# Swapping side chains on a minibinder for a cupin domain

Our target is a cupin domain-containing protein from Micromonosporaceae.

Target sequence: MARVWYGGQQSRAHHRATGEVIVTEVADLPIGVSVSVWTFAPGSQVTLGPSYDDQSFTVLSGSGWVDSEENGRQDLKPGAAAYVPIEDTPTFGSADGMTVVKVFGGMMMPR

Starting binder sequence: SKDEIWNFIQRAVAAVVSKVFRVVMSALRRSKSKPEGDDEDEDEVAERIASALRALSRLLESHLTRVLRKMASS

In silico complex, binder last:
């Protein structure tokens, strides 16, 4: 099932989006791991709300960026992954569009 | 058993990757063709997506193995 966020609208997870970002749920495994595909339309962005578990975002196609207070803006291209620790609220965006896979839950990074 | 856990991981990874692939390809098909000029070949785009999916598969396998080992050793 897909959920769509549009600009100015806040999600149930406190995400804030500008433009069209389509989230398609792919898997919700009973071991506390979930996978979703995020499709960013050109010019879209989303600021993540704080999360209670670690997340990773891996770019499959297109290009974009991730912006955080600690690391500033970092460009993303296919194969790149951004790790989002608990409570971080970075912004992801794409000028030309991108498709990203989010993996939520578990321990994504060794200690 | 270790064989049962391994088979579960392989099946879960394959299922997730297959679903991811279908979602991505559906999104790309909805996109219009690029403007004039020599854009990337569809085969080259598909190969880059396949390469990224292989990396995703290794990441998922490693992650699921770690999580299930923790549960099995508790």
């Amino acid at each position: 099932m897909a959920r769509v966020w549009y600009g100015g609208q806040q999600s149930r997870a406190h995400h804030r989006a500008t433009g069209e970002v389509i989230v398609t749920e792919v898997a919700d495994l009973p071991i506390g791991v979930s996978v979703s595909v995020w499709t960013f339309a050109p010019g879209s962005q989303v600021t993540l709300g704080p999360s209670y578990d670690d997340q990773s975002f891996t770019v499959l196609s297109g290009s974009g960026w991730v912006d955080s207070e600690e690391n500033g803006r970092q460009d993303l291209k296919p194969g790149a992954a951004a790790y989002v620790p608990i409570e971080d609220t970075p912004t992801f965006g794409s000028a030309d569009g991108m498709t990203v896979v989010k993996v939520f839950g578990g321990m994504m990074m060794p200690r | 058993s270790k064989d049962e856990i391994w088979n579960f991981i392989q099946r879960a990874v394959a299922a997730v990757v297959s679903k991811v692939f279908r979602v991505v390809m559906s999104a790309l098909r909805r996109s219009k063709s690029k403007p004039e000029g020599d854009d990337e070949d569809e085969d080259e785009v598909a190969e880059r997506i396949a390469s990224a999916l292989r990396a995703l598969s290794r990441l998922l396998e490693s992650h699921l193995t770690r999580v299930l080992r923790k549960m099995a050793s508790s």

Every structure and binding effect here is computed rather than measured.

## Design 1: V23R+L68F

The V23R+L68F variant should bind less tightly than the starting sequence, our current lead. We put a charge on the binder's first helix and an aromatic ring on its second. Neither sequence settles into a reliable pose, so contacts cannot tell us why.

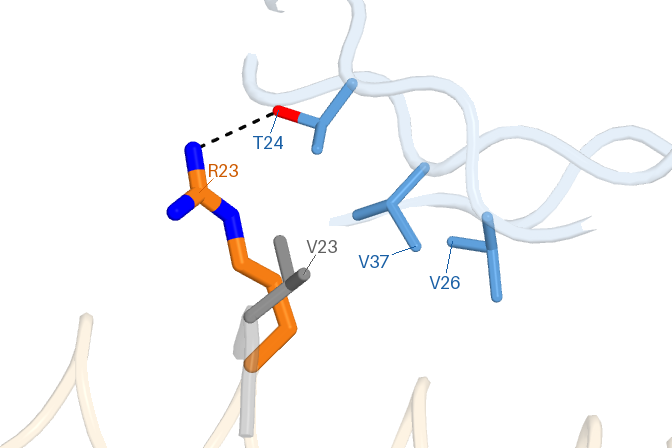
V23R near target Thr24, Val26 and Val37, with the old side chain gray, the new one orange and target residues blue. Dashes in these pictures mark polar contacts in a single prediction; the text follows the consensus of the predictions, so the two can differ.

## Design 2: V23I+A52N

With V23I+A52N, the binder is predicted to hold the target about as firmly as before. The first helix gains a methyl group and the second a polar amide. The pose remains uncertain, and we keep neither swap.

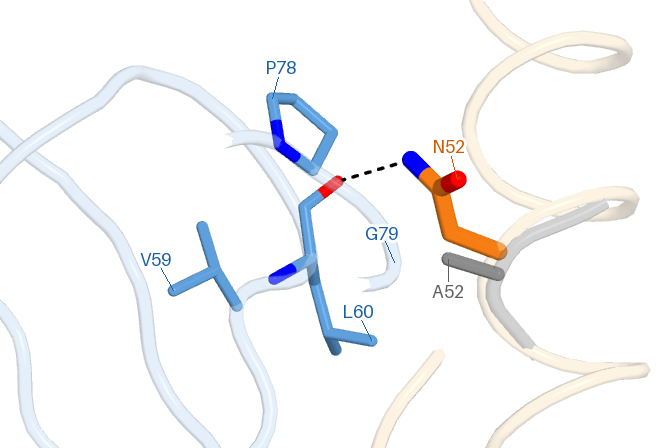
A52N with target Val59, Leu60, Pro78 and Gly79.

## Design 3: V23K+L60E

For V23K+L60E, the computed verdict is an impaired binder. Each helix trades a hydrophobic side chain for a charged one. Charges are costly to bury, but without a trustworthy pose that explanation is a guess.

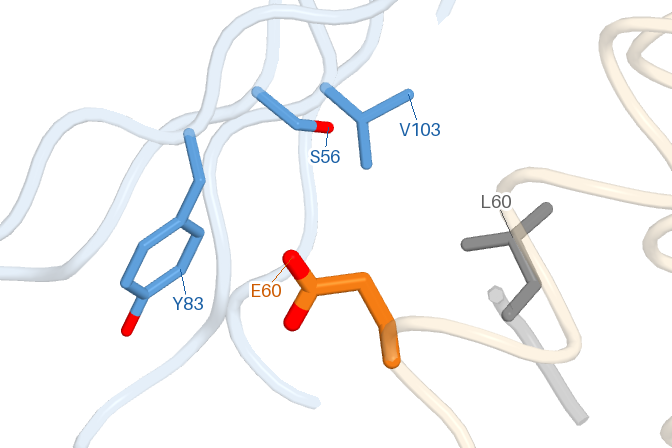
L60E near target Ser56, Tyr83 and Val103, with the old binder laid onto the new pose.

## Design 4: D3E+K19A+V23I

With D3E+K19A+V23I, the modelled grip on the target loosens. All three swaps sit on the first helix, and we still have no dependable contacts. V23I also appears in the neutral second design, so suspicion leans toward the other two.

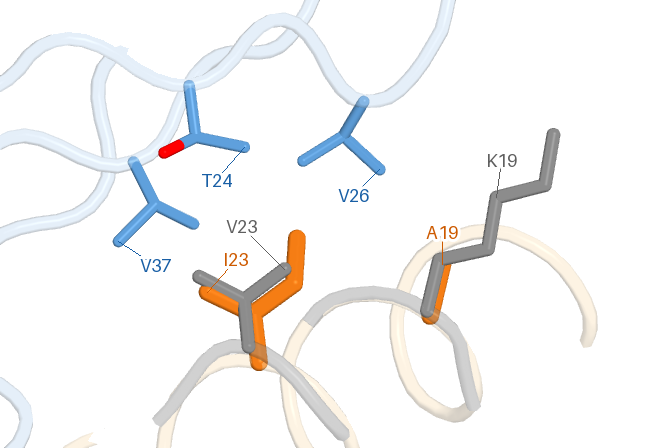
V23I and K19A with target Thr24, Val26 and Val37.

## Design 5: V16H+A27Q

We expect V16H+A27Q to bind less tightly than the current lead. Both swaps put larger, more polar side chains on the first helix. The binder's placement is still unresolved, leaving the loss unexplained.

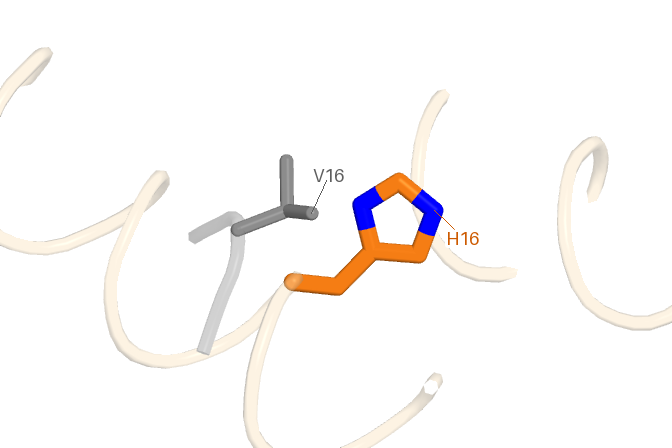
V16H, with the old binder laid onto the new pose and no target residue close enough to draw.

## Design 6: K19F+H63I

The K19F+H63I variant should bind more weakly than the current lead. Two binder side chains that can form hydrogen bonds become purely hydrophobic. The extra greasy surface brings no convincing pose, and we stay with the starting sequence.

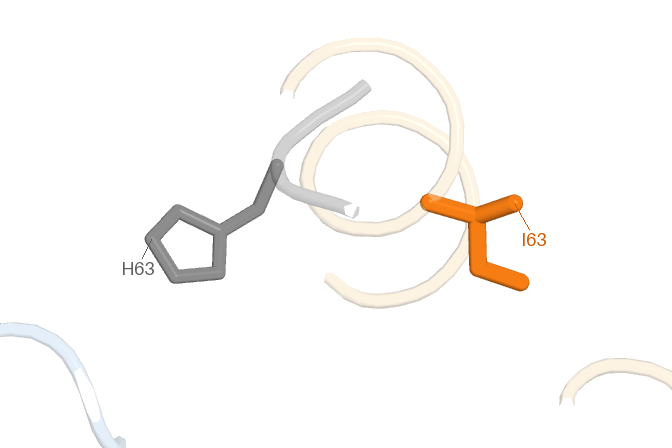
H63I, with the old binder laid onto the new pose and no target residue near enough to show.

## Design 7: A12T+A27N

With A12T+A27N, the binder is predicted to hold the target more firmly. Now we have a pose we can read. On the first helix, Thr12 brushes target Leu29, and Asn27 brushes target Thr39.

Such light touches hardly explain the gain. Perhaps they help position the helix along the target's strands, though we cannot separate their effects. We carry both forward.

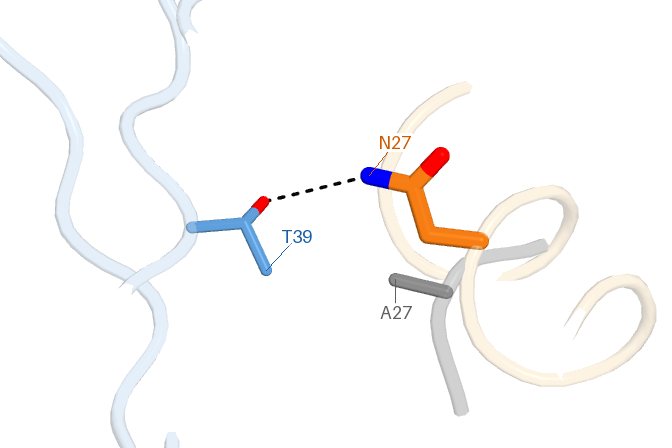
A27N beside target Thr39.

## Design 8: V24A+I49A

For V24A+I49A, the predicted verdict is a poorer binder. Binder Val24, on the first helix, grazes target Val37, Leu60 and Thr99, and alanine no longer reaches Val37. On the second helix, shortening Ile49 gives up a touch on target Ser61. Binder Arg66 also stops packing against target Met107.

Trimming both side chains plausibly leaves the interface less well filled, so the current lead stays.

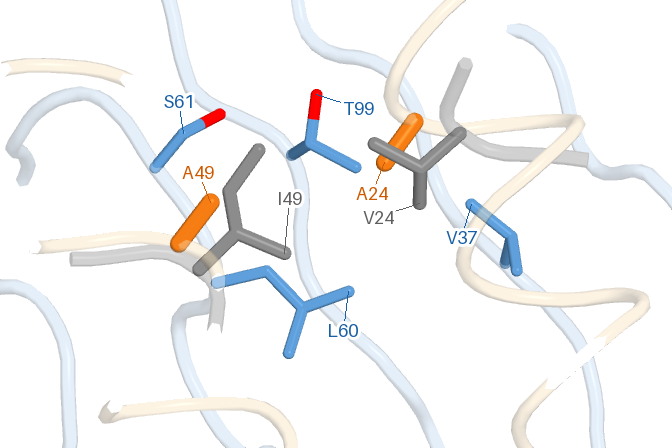
V24A and I49A with target Val37, Leu60, Ser61 and Thr99.

## Design 9: N27H+L56F

With N27H+L56F, the computed grip tightens. Where binder Asn27 only skims target Thr39, histidine hydrogen-bonds to both Thr24 and Thr39. On the second helix, Leu56 rests on target Val101, while phenylalanine also covers Thr58 and Val103.

A polar ring suits threonine hydroxyls, and a broad hydrophobic ring suits exposed valines, so either swap could be responsible. Binder Val24 also settles onto target Thr99, although binder Leu59 and Arg66 lose packing. This becomes the current lead.

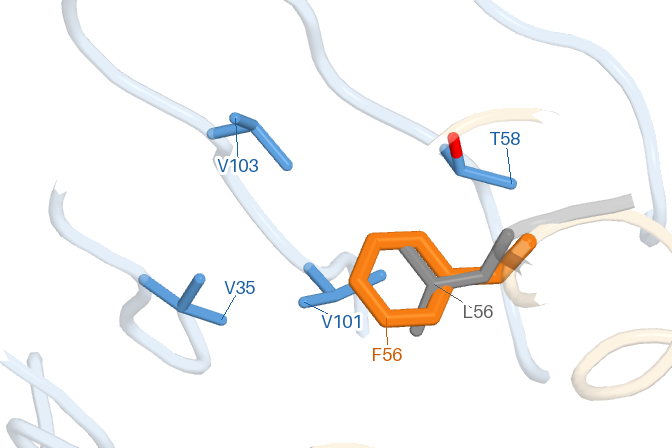
L56F with target Val35, Thr58, Val101 and Val103.

## Design 10: L53W+L59Y+L64F

We expect L53W+L59Y+L64F to bind less tightly than the current lead. Locally, these second-helix swaps look attractive. Trp53 keeps leucine's contact with target Leu60. Tyr59 turns light touches into a hydrogen bond with target Ser56 and packing on Val103. Phe64 extends from target Val33 to Leu29 and Ile31.

But look at the neighbors: binder Ala52 loses target Leu60, and binder Phe56 loses Thr58 and Val103. The added bulk may shift the helix out of its seat.

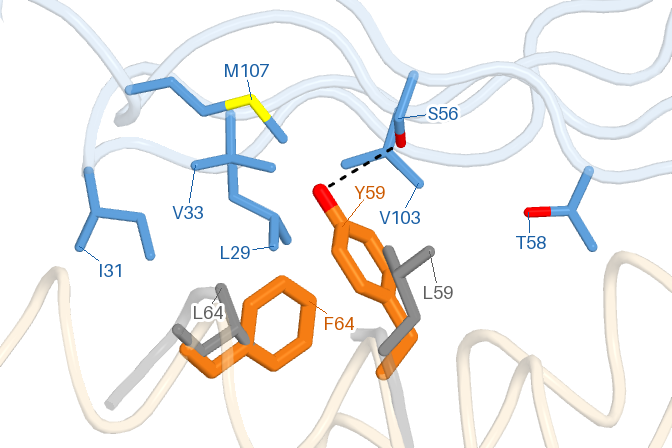
L59Y and L64F with target Leu29, Ile31, Val33, Ser56, Thr58, Val103 and Met107.

## Design 11: V16W+L59F

The V16W+L59F variant should bind far less tightly than the current lead. Binder Val16 sits on target Val35, and tryptophan spreads onto Ala27, Asp28 and Leu29 as well. Phe59 retains only a faint touch on target Ser56.

Meanwhile, along the second helix, Phe56 trades target Thr58 for Val35, Leu60 loses target Val103, and Leu68 loses target Ile31. Again, large rings seem to gain local contact at the expense of the overall fit.

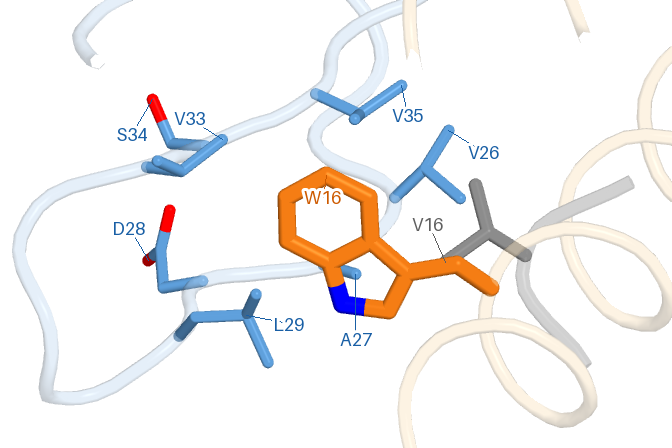
V16W with target Val26, Ala27, Asp28, Leu29, Val33, Ser34 and Val35.

## Design 12: K19Y+H63E

With K19Y+H63E, the binder is predicted to hold the target much less firmly. In the current lead, binder Lys19 lies against target Val26 and hydrogen-bonds to its backbone. Binder His63 packs against target Val33 and Val103 and bonds to the backbone of Gly105.

After the swaps, no reliable pose remains. Tyrosine lacks lysine's flexible amine, and glutamate cannot donate a hydrogen bond to a backbone carbonyl, so we may have removed an anchor from each helix.

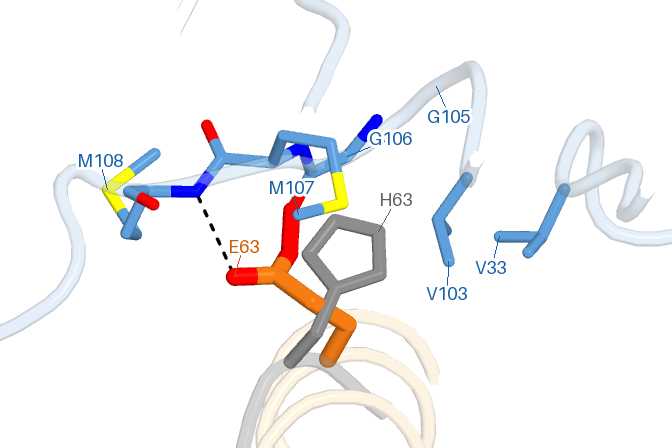
H63E with target Val33, Val103, Gly105, Gly106, Met107 and Met108.

## Design 13: L64Y+L68T

For L64Y+L68T, the computed verdict is a severely impaired binder. Near the end of the second helix, Leu64 packs against target Val33, and Leu68 against Ile31 in a target loop. Tyr64 leaves Val33 for Leu29 and Ile31, while the shorter Thr68 only grazes Ile31.

This patch is hydrophobic, and both swaps bring hydroxyls to it. The leucines probably match its shape and chemistry better, so we keep them.

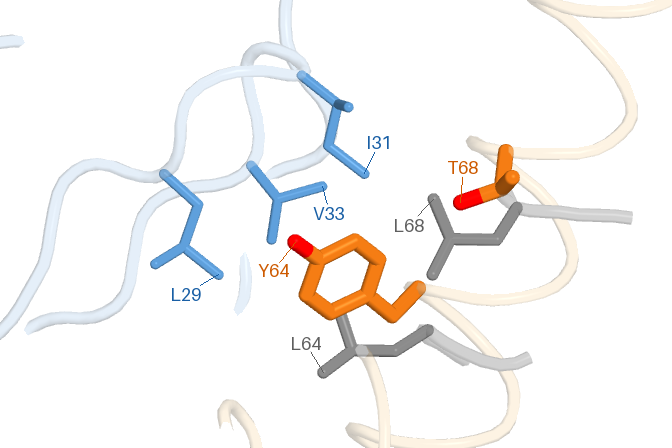
L64Y and L68T with target Leu29, Ile31 and Val33.

## Design 14: V24A+A52I+K70R

With V24A+A52I+K70R, the modelled grip tightens. On the second helix, Ile52 keeps alanine's contacts with target Leu60 and Pro78 and adds Gly79. Lys70 barely reaches target Met108, whereas arginine hydrogen-bonds to the backbone of Gly106 and lies against Met107. Binder His27 and Leu64 gain packing too, though Lys19 loses its backbone bond and Phe56 loses target Thr58.

Binder Ala24 gives up valine's packing on target Thr99, and this swap also appears in the weaker eighth design. Its companions are therefore likelier sources of the gain, but all three go forward.

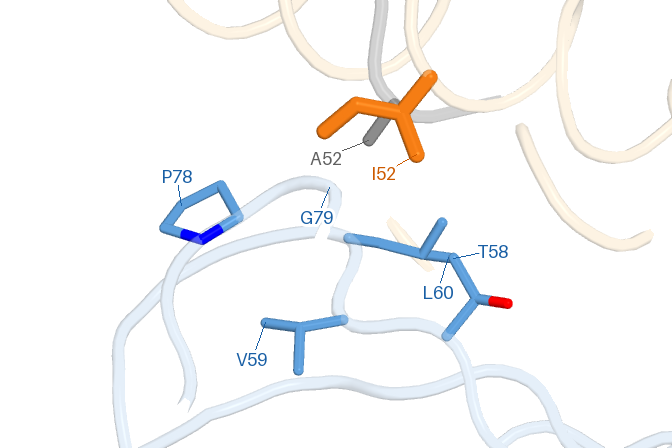
A52I with target Thr58, Val59, Leu60, Pro78 and Gly79.

## Design 15: V16P+H63F

We expect V16P+H63F to bind far less tightly than the current lead. Binder Val16 packs against target Val26 and Val35, and binder His63 still bonds to the backbone of target Gly105. The variant has no dependable pose.

Proline tends to disrupt a helix, and phenylalanine offers a ring without the hydrogen-bonding nitrogens. Either could account for the loss.

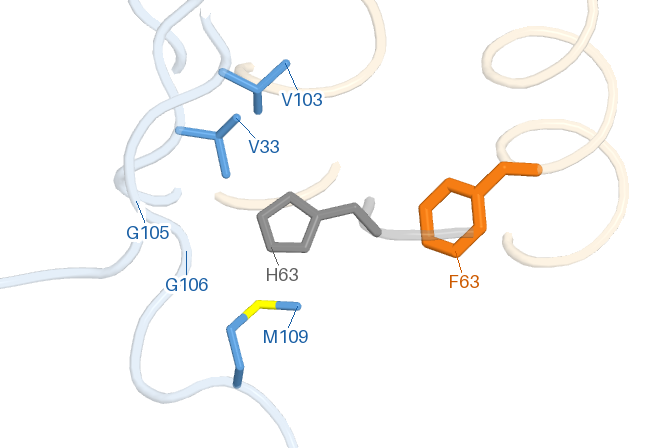
H63F near target Val33, Val103, Gly105, Gly106 and Met109, with the variant laid onto the earlier design's pose.

## Design 16: H27N+S62A

The H27N+S62A variant should bind more tightly than the current lead. Binder His27 packs against target Ile22 and Thr39 and hydrogen-bonds to Thr39. Asparagine gives up Ile22 but bonds to both Thr39 and Thr99. Binder Lys19 gains a bond to the backbone of target Glu25, while binder Val23 loses target Thr24.

Binder position 62 makes no lasting target contact either way, though alanine may steady the helix. Since asparagine is returning here, its value may depend on the surrounding swaps. We keep both changes.

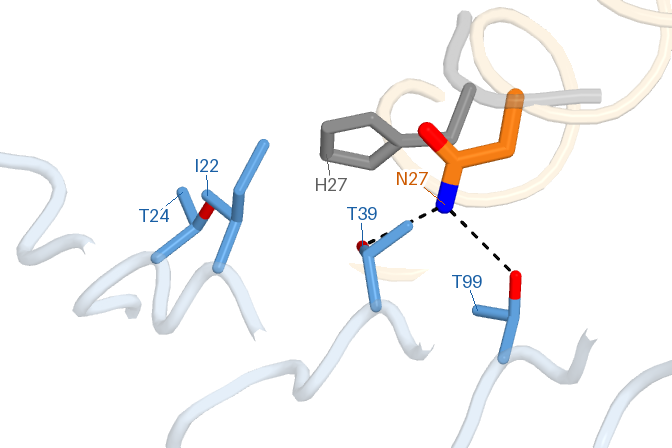
H27N with target Ile22, Thr24, Thr39 and Thr99.

## What this target wants

That last design is our best, with a confidently modelled interface and far stronger predicted binding than the start. It carries A12T+V24A+A27N+A52I+L56F+S62A+K70R.

Final binder sequence: SKDEIWNFIQRTVAAVVSKVFRVAMSNLRRSKSKPEGDDEDEDEVAERIASILRAFSRLLEAHLTRVLRRMASS

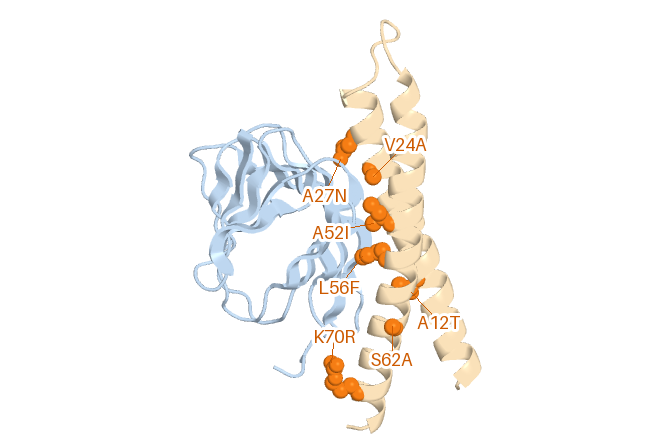
The final complex, with the target pale blue, the binder pale orange and side chains that differ from the start as orange spheres.

The predictions favor two helices laying hydrophobic side chains across the target's strands. On the binder's first helix, compact valines at 16, 20 and 23 cover target Val26, Val35, Val37 and Val101. On the second, Ile49 meets target Ser61, Ile52 and Leu53 meet Leu60, and Phe56 covers Val101 and Val103. Binder Leu64, Val67, Leu68 and Met71, together with Thr12, cover the target's Leu29, Ile31 and Val33 patch.

Around that core, the models favor hydrogen-bond donors: binder Asn27 for the target's threonines, and Lys19, His63 and Arg70 for its backbone at Glu25, Gly105 and Gly106.

They disfavor designs that replace Lys19 or His63, put proline or large rings at binder position 16, add aromatics at 59 or 64, or shrink Leu68 to threonine. Because the swaps come in groups, these lessons about single positions remain inferences. Throughout, a new contact appears most useful when the rest of the interface stays seated.